User: How does a nanobody grip a site where greasy side chains lie among charged ones, so that covering the former risks stripping water from the latter? My target is tRNA(adenine(34)) deaminase from Spiroplasma.

Target sequence: MNNKEEIFQKLYSLVRNAAKKDSVPIAAIVSNKKGEIIGIGQNKTNKNIVTSHAEIYAINQACKKIKASKLQDCTIWITVEPCMMCLGAIINAGIKKINYYLENEKFGFVKSNHTFDLSKMTIHKINDNKEKNDLKNIMQGFFLKLR

Starting nanobody: QVQLVESGGGPVEAGGSLRLSCAASGRTSSISNMAWFRQAPGKEREFLSVLLLQFNLTSIADSVKGRFTMSRDPAKITVYLQMNGLKPEDTAVYYCAALRGGFASGAIRPETYDDWGQGTQVTVSS

Predicted starting complex, target first:
């Protein structure tokens, strides 16, 4: 299993856990330049806190683990295209590599960003159909489940 | 405040097709989900389909999967329900519903939705 596959399996586990806890199934991982996972986060919308986004938790955990406020050589992996709040946090952390799987049509940075210069960043929408479908299935199942 | 207006209902022969429309107006930027429900006489409202606007994802109830399809107009908040292979048991009032604000699980529950249309009658003759 290569490093990207290992990261996806962890993301998948995190979104399943978020769904079990009645939170929108979105997850994020920060990896260092060796490819080691140093921060994880899952969405916690069940906490009724506006900033409880997976990306924020992953960034904060990574900073805490390396005891620094900058993550310059790190990569962030996110199941859904980050919003402008999370894009700002990613930039503020010095992260220059963003990988995401699903588009965020309403709140994603791709259509919303008119301010940040992203030309020095590596931003990759991952197009693995099986992985994208696995994440879509969890998202659809979450919204269909009766509570 | 959001207003929803359904259209496209009416009589149809068994095996036929209908396309329902739901036009949203008012504070439509606040809508996060749009859904179709139906209510046959003497029965509770039954979930049919939902569109998650943020992710542009639809889900269809198992009871109508393969026959009904939900879609949207990209230029405005209008959703459609394409109904094929209609049967007499599909006879019902069809309702459009909208959830405003953030995310909520339980999209199949009528109580989840904030705004409802007046409904459009679909009558399938045998």
């Amino acid at each position: 299993m290569n490093n990207k596959e290992e990261i996806f399996q962890k993301l998948y586990s995190l979104v399943r856990n978020a769904a079990k806890k009645d939170s929108v199934p979105i997850a994020a991982i920060v990896s260092n330049k060796k490819g080691e996972i140093i921060g994880i986060g899952q969405n916690k919308t069940n906490k009724n806190i506006v900033t409880s986004h997976a990306e924020i938790y992953a960034i904060n955990q990574a900073c805490k683990k390396i005891k620094a406020s900058k993550l310059q050589d790190c990569t962030i992996w996110i199941t859904v295209e980050p919003c402008m709040m999370c894009l700002g946090a990613i930039i503020n952390a010095g992260i220059k590599k963003i990988n995401y799987y699903l588009e965020n049509e309403k709140f994603g940075f791709v259509k919303s960003n008119h301010t940040f210069d992203l030309s020095k960043m590596t931003i990759h929408k991952i197009n693995d159909n099986k992985e994208k479908n696995d994440l879509k299935n969890i998202m659809q199942g979450f919204f269909l489940k009766l509570r | 405040q959001v207003q929803l207006v359904e259209s496209g209902g009416g009589p149809v022969e068994a095996g036929g097709s209908l396309r329902l429309s739901c036009a949203a107006s008012g504070r439509t930027s606040s809508i996060s989900n749009m859904a179709w429900f139906r209510q046959a006489p003497g029965k509770e409202r039954e979930f049919l389909s939902v569109l998650l606007l943020q992710f542009n994802l639809t889900s269809i109830a198992d009871s109508v999967k393969g026959r009904f399809t939900m879609s949207r107009d990209p230029a405005k908040i209008t959703v459609y329900l394409q109904m094929n292979g209609l049967k007499p048991e599909d006879t019902a009032v069809y309702y459009c519903a909208a959830l405003r604000g953030g995310f909520a699980s339980g999209a199949i529950r009528p109580e989840t939705y904030d705004d409802w249309g007046q409904g459009t009658q679909v009558t399938v003759s045998s």

Model: It has to fit the nonpolar surface of these helices and loops while leaving polar groups either water or a partner. All structures and outcomes here come from a model's assessment of the interface, not from measurement. Numbering is sequential along each chain, with no antibody scheme. Swaps are always in the binder, and the template is the best design so far.

User: Gln54 in CDR2 hydrogen-bonds to target Asn104 and Glu105 and lies against Lys106 and Phe107. Phe103 in CDR3 touches target Val24 and Phe143. If we swap Gln54 to Phe and Phe103 to Val, does binding suffer?

Model: Yes, predicted binding suffers, and no reliable pose emerges. Losing glutamine's hydrogen-bonding amide could hurt, as could valine's short reach. The template stays.

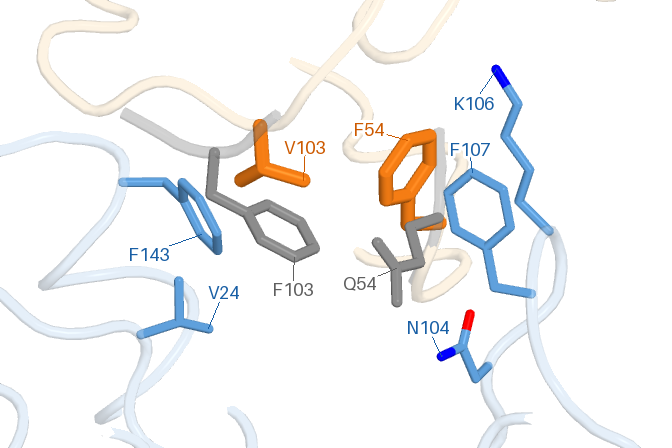
Gln54 to Phe and Phe103 to Val, with old side chains gray, new ones orange, and target residues including Val24, Asn104 and Phe143 blue. Only one of the repeated predictions is pictured each time, with dashes for its possible hydrogen bonds; only those that persist from model to model count as bonds in the text.

User: Ser105 rests on target Arg147, and Ile108 on target Leu146. Are Ser105 to Phe and Ile108 to Glu bad news?

Model: Yes, modelled binding falls, so neither is kept. The pose is uncertain, but glutamate is probably a poor neighbor for leucine, and phenylalanine may crowd serine's spot.

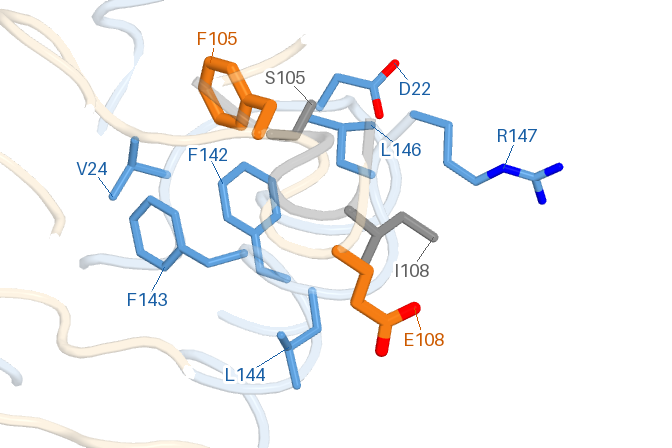
Ser105 to Phe and Ile108 to Glu near target Leu146 and Arg147.

User: In CDR2, Asn56 meets target Glu105, while Leu57 lies along target Lys136, Met139 and Gln140. Does a design with Asn56 to Asp and Leu57 to Ser outperform the template?

Model: No, it is predicted to underperform badly, with no dependable pose. Aspartate may repel the target's glutamate, and serine offers little to cover that helix.

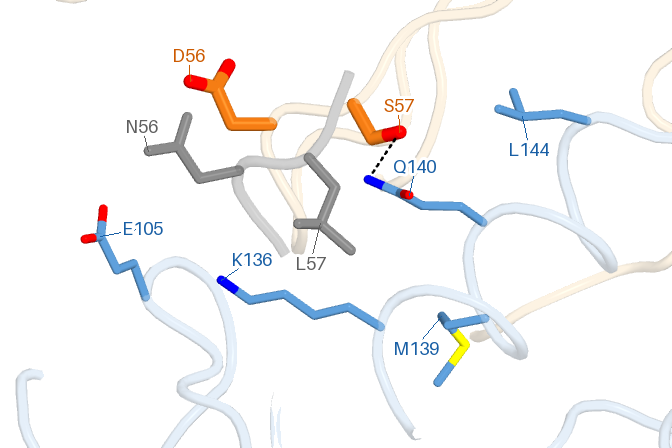
Asn56 to Asp and Leu57 to Ser near target Glu105, Lys136 and Met139.

User: Ser59 in CDR2 touches target Leu144, and Phe103 still meets target Val24 and Phe143. Would Ser59 to Met with Phe103 to Val weaken binding?

Model: Yes, binding is expected to weaken, and the new contacts are unclear. Valine at 103 now features in both this loss and an earlier one, which makes it suspect, though it never appears alone.

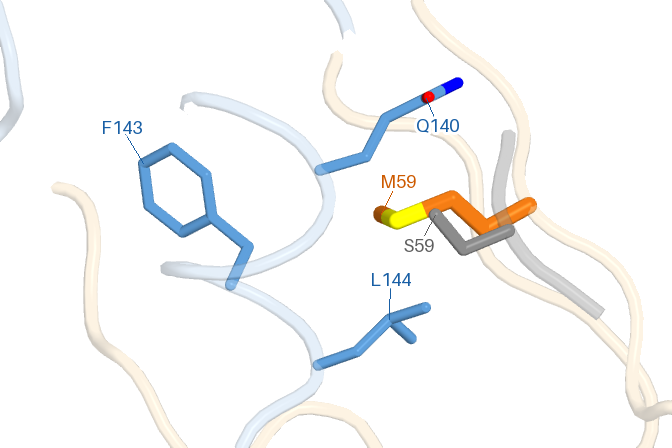
Ser59 to Met beside target Gln140, Phe143 and Leu144.

User: In CDR3, Ala104 grazes target Phe143. Arg109 leans on target Leu146 and Arg147, hydrogen-bonding to the latter's backbone. Frankly, are Ala104 to Arg and Arg109 to Asn bad news?

Model: No, good news: predicted binding rises, and this becomes the template. Arg104 still only grazes the target, Asn109 hydrogen-bonds to the backbone of target Leu146, and binder Ser105 gains contact with target Lys145. Removing a positive charge beside target Arg147 may help, but the two swaps' effects can't be separated.

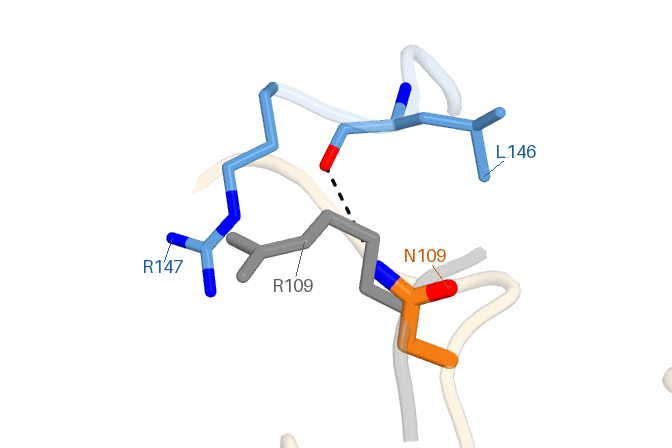
Arg109 to Asn beside target Leu146 and Arg147.

User: Asn56 now just brushes target Glu105, and Ser105 touches target Lys145. Do Asn56 to Tyr and Ser105 to Thr beat the template?

Model: No, the design underperforms in the prediction. Tyr56 settles against target Glu105, and Thr105 against target Phe142. These contacts don't explain the loss.

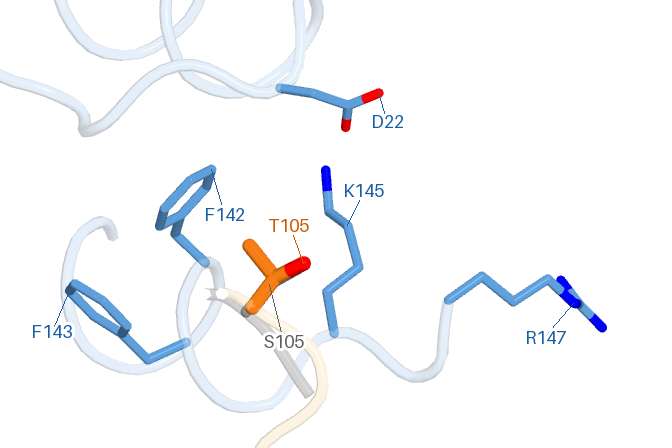
Ser105 to Thr among target Asp22, Phe142 and Lys145.

User: Leu52 in CDR2 touches target Phe143, and Gln54 still hydrogen-bonds to target Asn104. If we make Leu52 to Phe and Gln54 to Lys, does binding suffer?

Model: Yes, computed binding drops sharply, leaving no trustworthy pose. The larger ring may crowd target Phe143, while lysine would bring positive charge close to target Lys106.

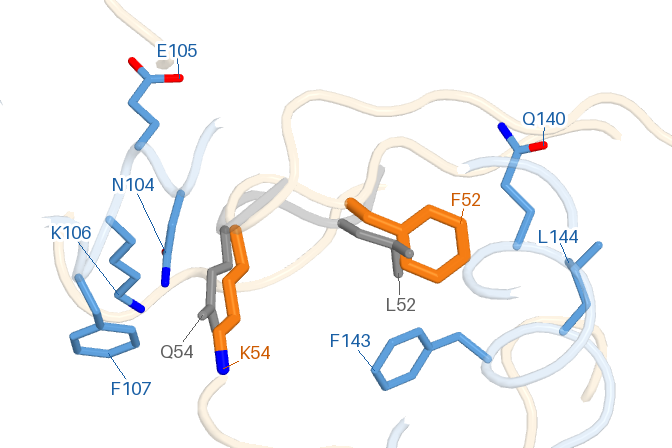
Leu52 to Phe and Gln54 to Lys near target Asn104, Lys106 and Phe143.

User: Phe103 contacts target Phe143 in this template. Is Phe103 to Leu, by itself, bad news?

Model: No, predicted binding improves, and Leu103 joins the template. It touches both Val24 and Phe143 of the target, while binder Ser105 picks up target Phe142. Leucine probably fits this nonpolar patch better than a flat ring does, while reaching farther than valine.

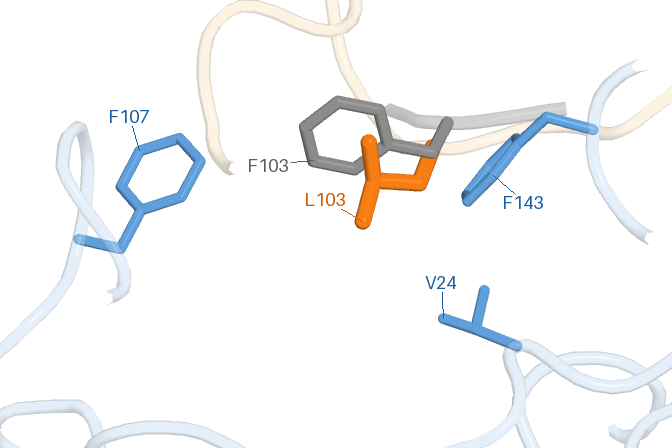
Phe103 to Leu among target Val24, Phe107 and Phe143.

User: Leu57 covers target Lys136, Met139 and Gln140. Gly106 in CDR3 forms backbone hydrogen bonds with target Phe143 and Lys145. Do Leu57 to Asn and Gly106 to Ile outperform the template?

Model: No, they are predicted to fall far short, and the binder can't be placed with confidence. Asparagine gives up nonpolar cover, and isoleucine may block the close backbone approach that glycine allows.

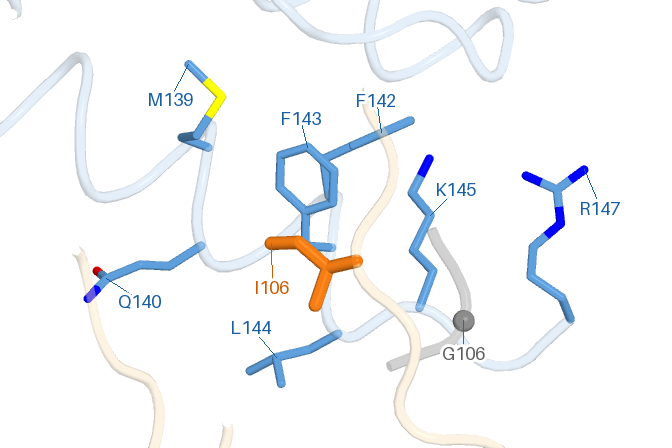
Gly106 to Ile, overlaid on the template's pose, near target Phe143 and Lys145.

User: Phe55 in CDR2 nestles against target Val80, Met139 and Phe143, and Ser105 against target Phe142. Would Phe55 to Asp with Ser105 to Tyr hurt binding?

Model: Yes, modelled binding suffers severely, with no settled pose. Burying a carboxylate among greasy side chains is costly and is a likely cause, though tyrosine's bulk may contribute.

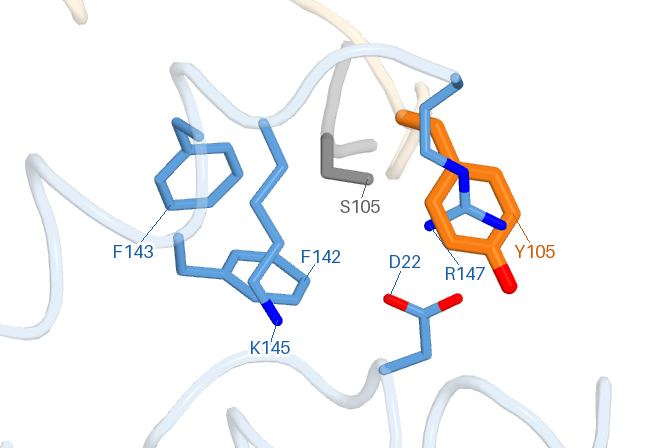
Ser105 to Tyr, overlaid on the template's pose, near target Asp22 and Phe142.

User: Leu103 touches target Val24 and Phe143, with Ser105 still on target Phe142. Do Leu103 to Tyr and Ser105 to Leu spell trouble?

Model: Yes, predicted binding declines. Tyr103 keeps the same partners and Leu105 reaches target Phe142 and Leu146, but binder Ile108 loses target Leu144. The larger side chains may shift CDR3, gaining one contact at another's expense.

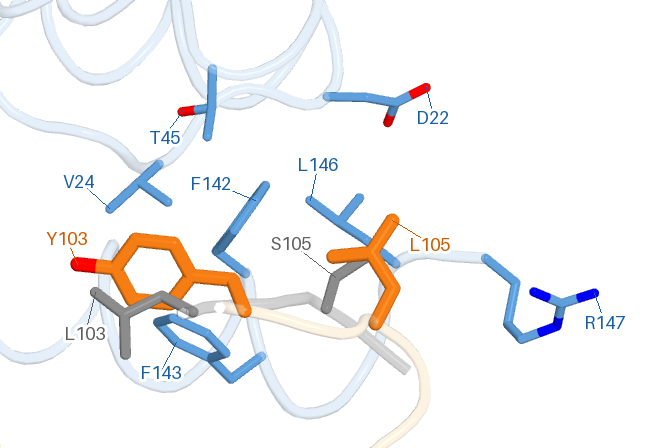
Leu103 to Tyr and Ser105 to Leu near target Val24, Phe142, Phe143 and Leu146.

User: The backbone of Thr58 hydrogen-bonds to target Gln140, and Ser59 sits against target Leu144. Does the design with Thr58 to Gln and Ser59 to Asp outdo the template?

Model: No, its computed binding is far weaker, and its pose is unresolved. A backbone bond needn't depend on the side chain, so charge beside target Leu144 is the simpler explanation, although threonine may help hold CDR2 in shape.

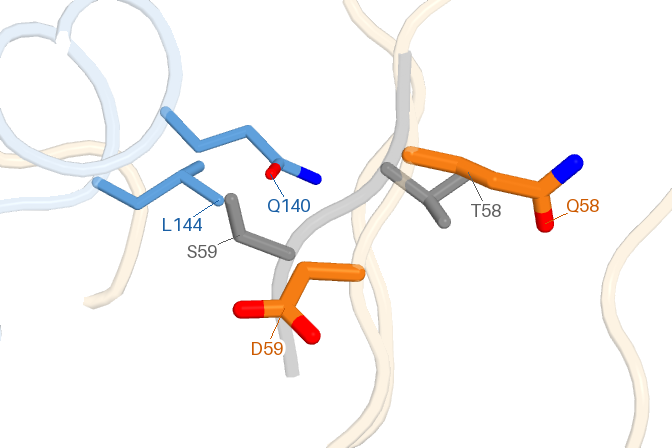
Thr58 to Gln and Ser59 to Asp beside target Gln140 and Leu144.

User: Leu52 still touches target Phe143, and Thr58 still bonds to target Gln140. If we swap Leu52 to Arg and Thr58 to Tyr, does binding suffer?

Model: Yes, the predicted loss is large, so the template stays. With no reliable pose the cause is uncertain, but a long, charged arginine may fit poorly against that ring.

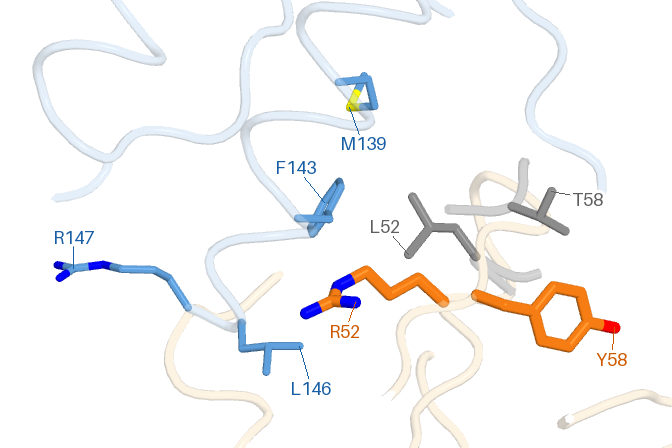
Leu52 to Arg and Thr58 to Tyr with target Met139 and Phe143.

User: Leu52 rests on target Phe143. Ala107 in CDR3 pairs backbones with that same residue and touches target Leu144. Are Leu52 to Ala and Ala107 to Leu bad news?

Model: No, good news: expected binding rises, and both swaps enter the template. Ala52 still touches target Phe143. Leu107 keeps the backbone bond and now leans on target Phe143 instead of Leu144, while binder Ser105 gains a hydrogen bond to target Asp22. Shrinking one side chain may make room for the other, though neither is tested alone.

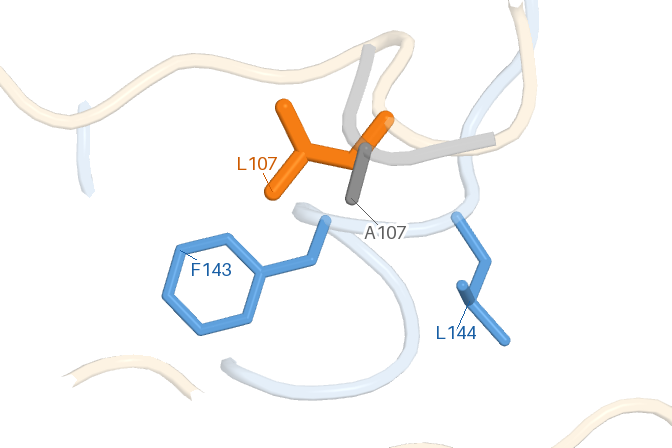
Ala107 to Leu beside target Phe143 and Leu144.

User: Ser32 in CDR1 scarcely reaches target Lys106, and Thr112 in CDR3 has no lasting target contact. Do Ser32 to Tyr and Thr112 to Val outperform the template?

Model: Yes, they outperform it in the prediction, and both are kept. Tyr32 lies against target Lys106 and Phe107, plausibly because its ring suits both lysine's hydrocarbon stem and another ring. Val112 makes no steady contact, but an indirect contribution remains possible.

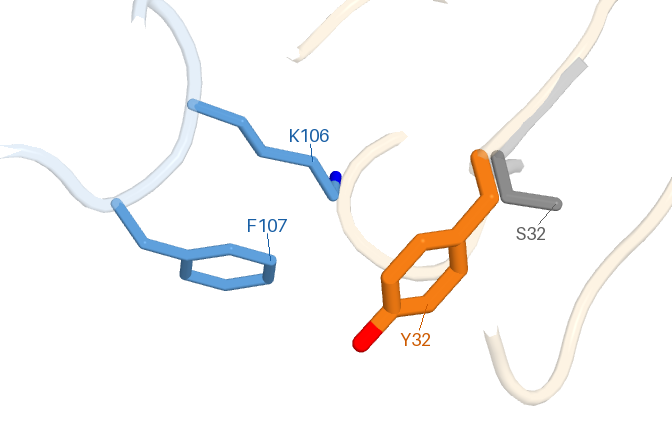
Ser32 to Tyr beside target Lys106 and Phe107.

User: Which design is best overall?

Model: This latest one, with a confidently modelled interface and far better predicted binding than the start. It carries Ser32 to Tyr, Leu52 to Ala, Phe103 to Leu, Ala104 to Arg, Ala107 to Leu, Arg109 to Asn and Thr112 to Val.

Its sequence: QVQLVESGGGPVEAGGSLRLSCAASGRTSSIYNMAWFRQAPGKEREFLSVLALQFNLTSIADSVKGRFTMSRDPAKITVYLQMNGLKPEDTAVYYCAALRGGLRSGLINPEVYDDWGQGTQVTVSS

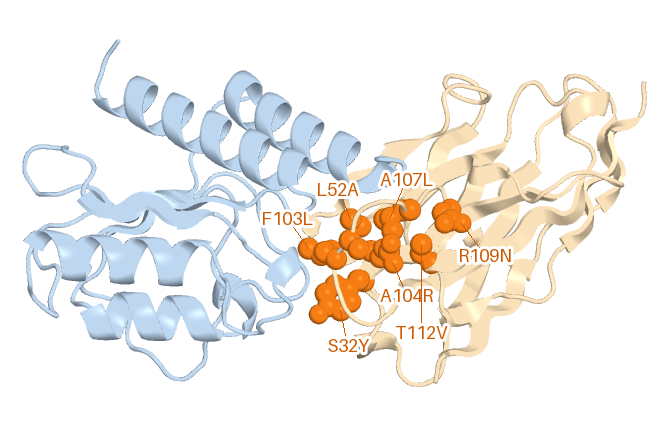
The final complex, with the target pale blue, the binder pale orange and side chains changed from the start as orange spheres.

User: So what does this target want from a binder?

Model: The predictions favor a fitted nonpolar cluster around target Phe143: small Ala52, aromatic Phe55, and leucines at 103 and 107. Beside it, binder Leu57 covers the helix around target Met139, while Ile108 and framework Phe47 meet target Leu144.

They also favor polar anchors: binder Gln54 to target Asn104, Ser105 to target Asp22, and the backbone of binder Gly106 and Leu107 paired with the target's. In CDR1, the backbones of Ser29 and Ile31 hold target Lys106, with an aromatic ring at 32 alongside.

Designs fare worse with charge at binder positions 52, 55, 59 or 108, small polar residues at 57, replacements for Gln54, or extra bulk at 105 and 106. Those warnings all come from paired swaps, so each is tentative. The best-isolated preference is leucine over phenylalanine at 103.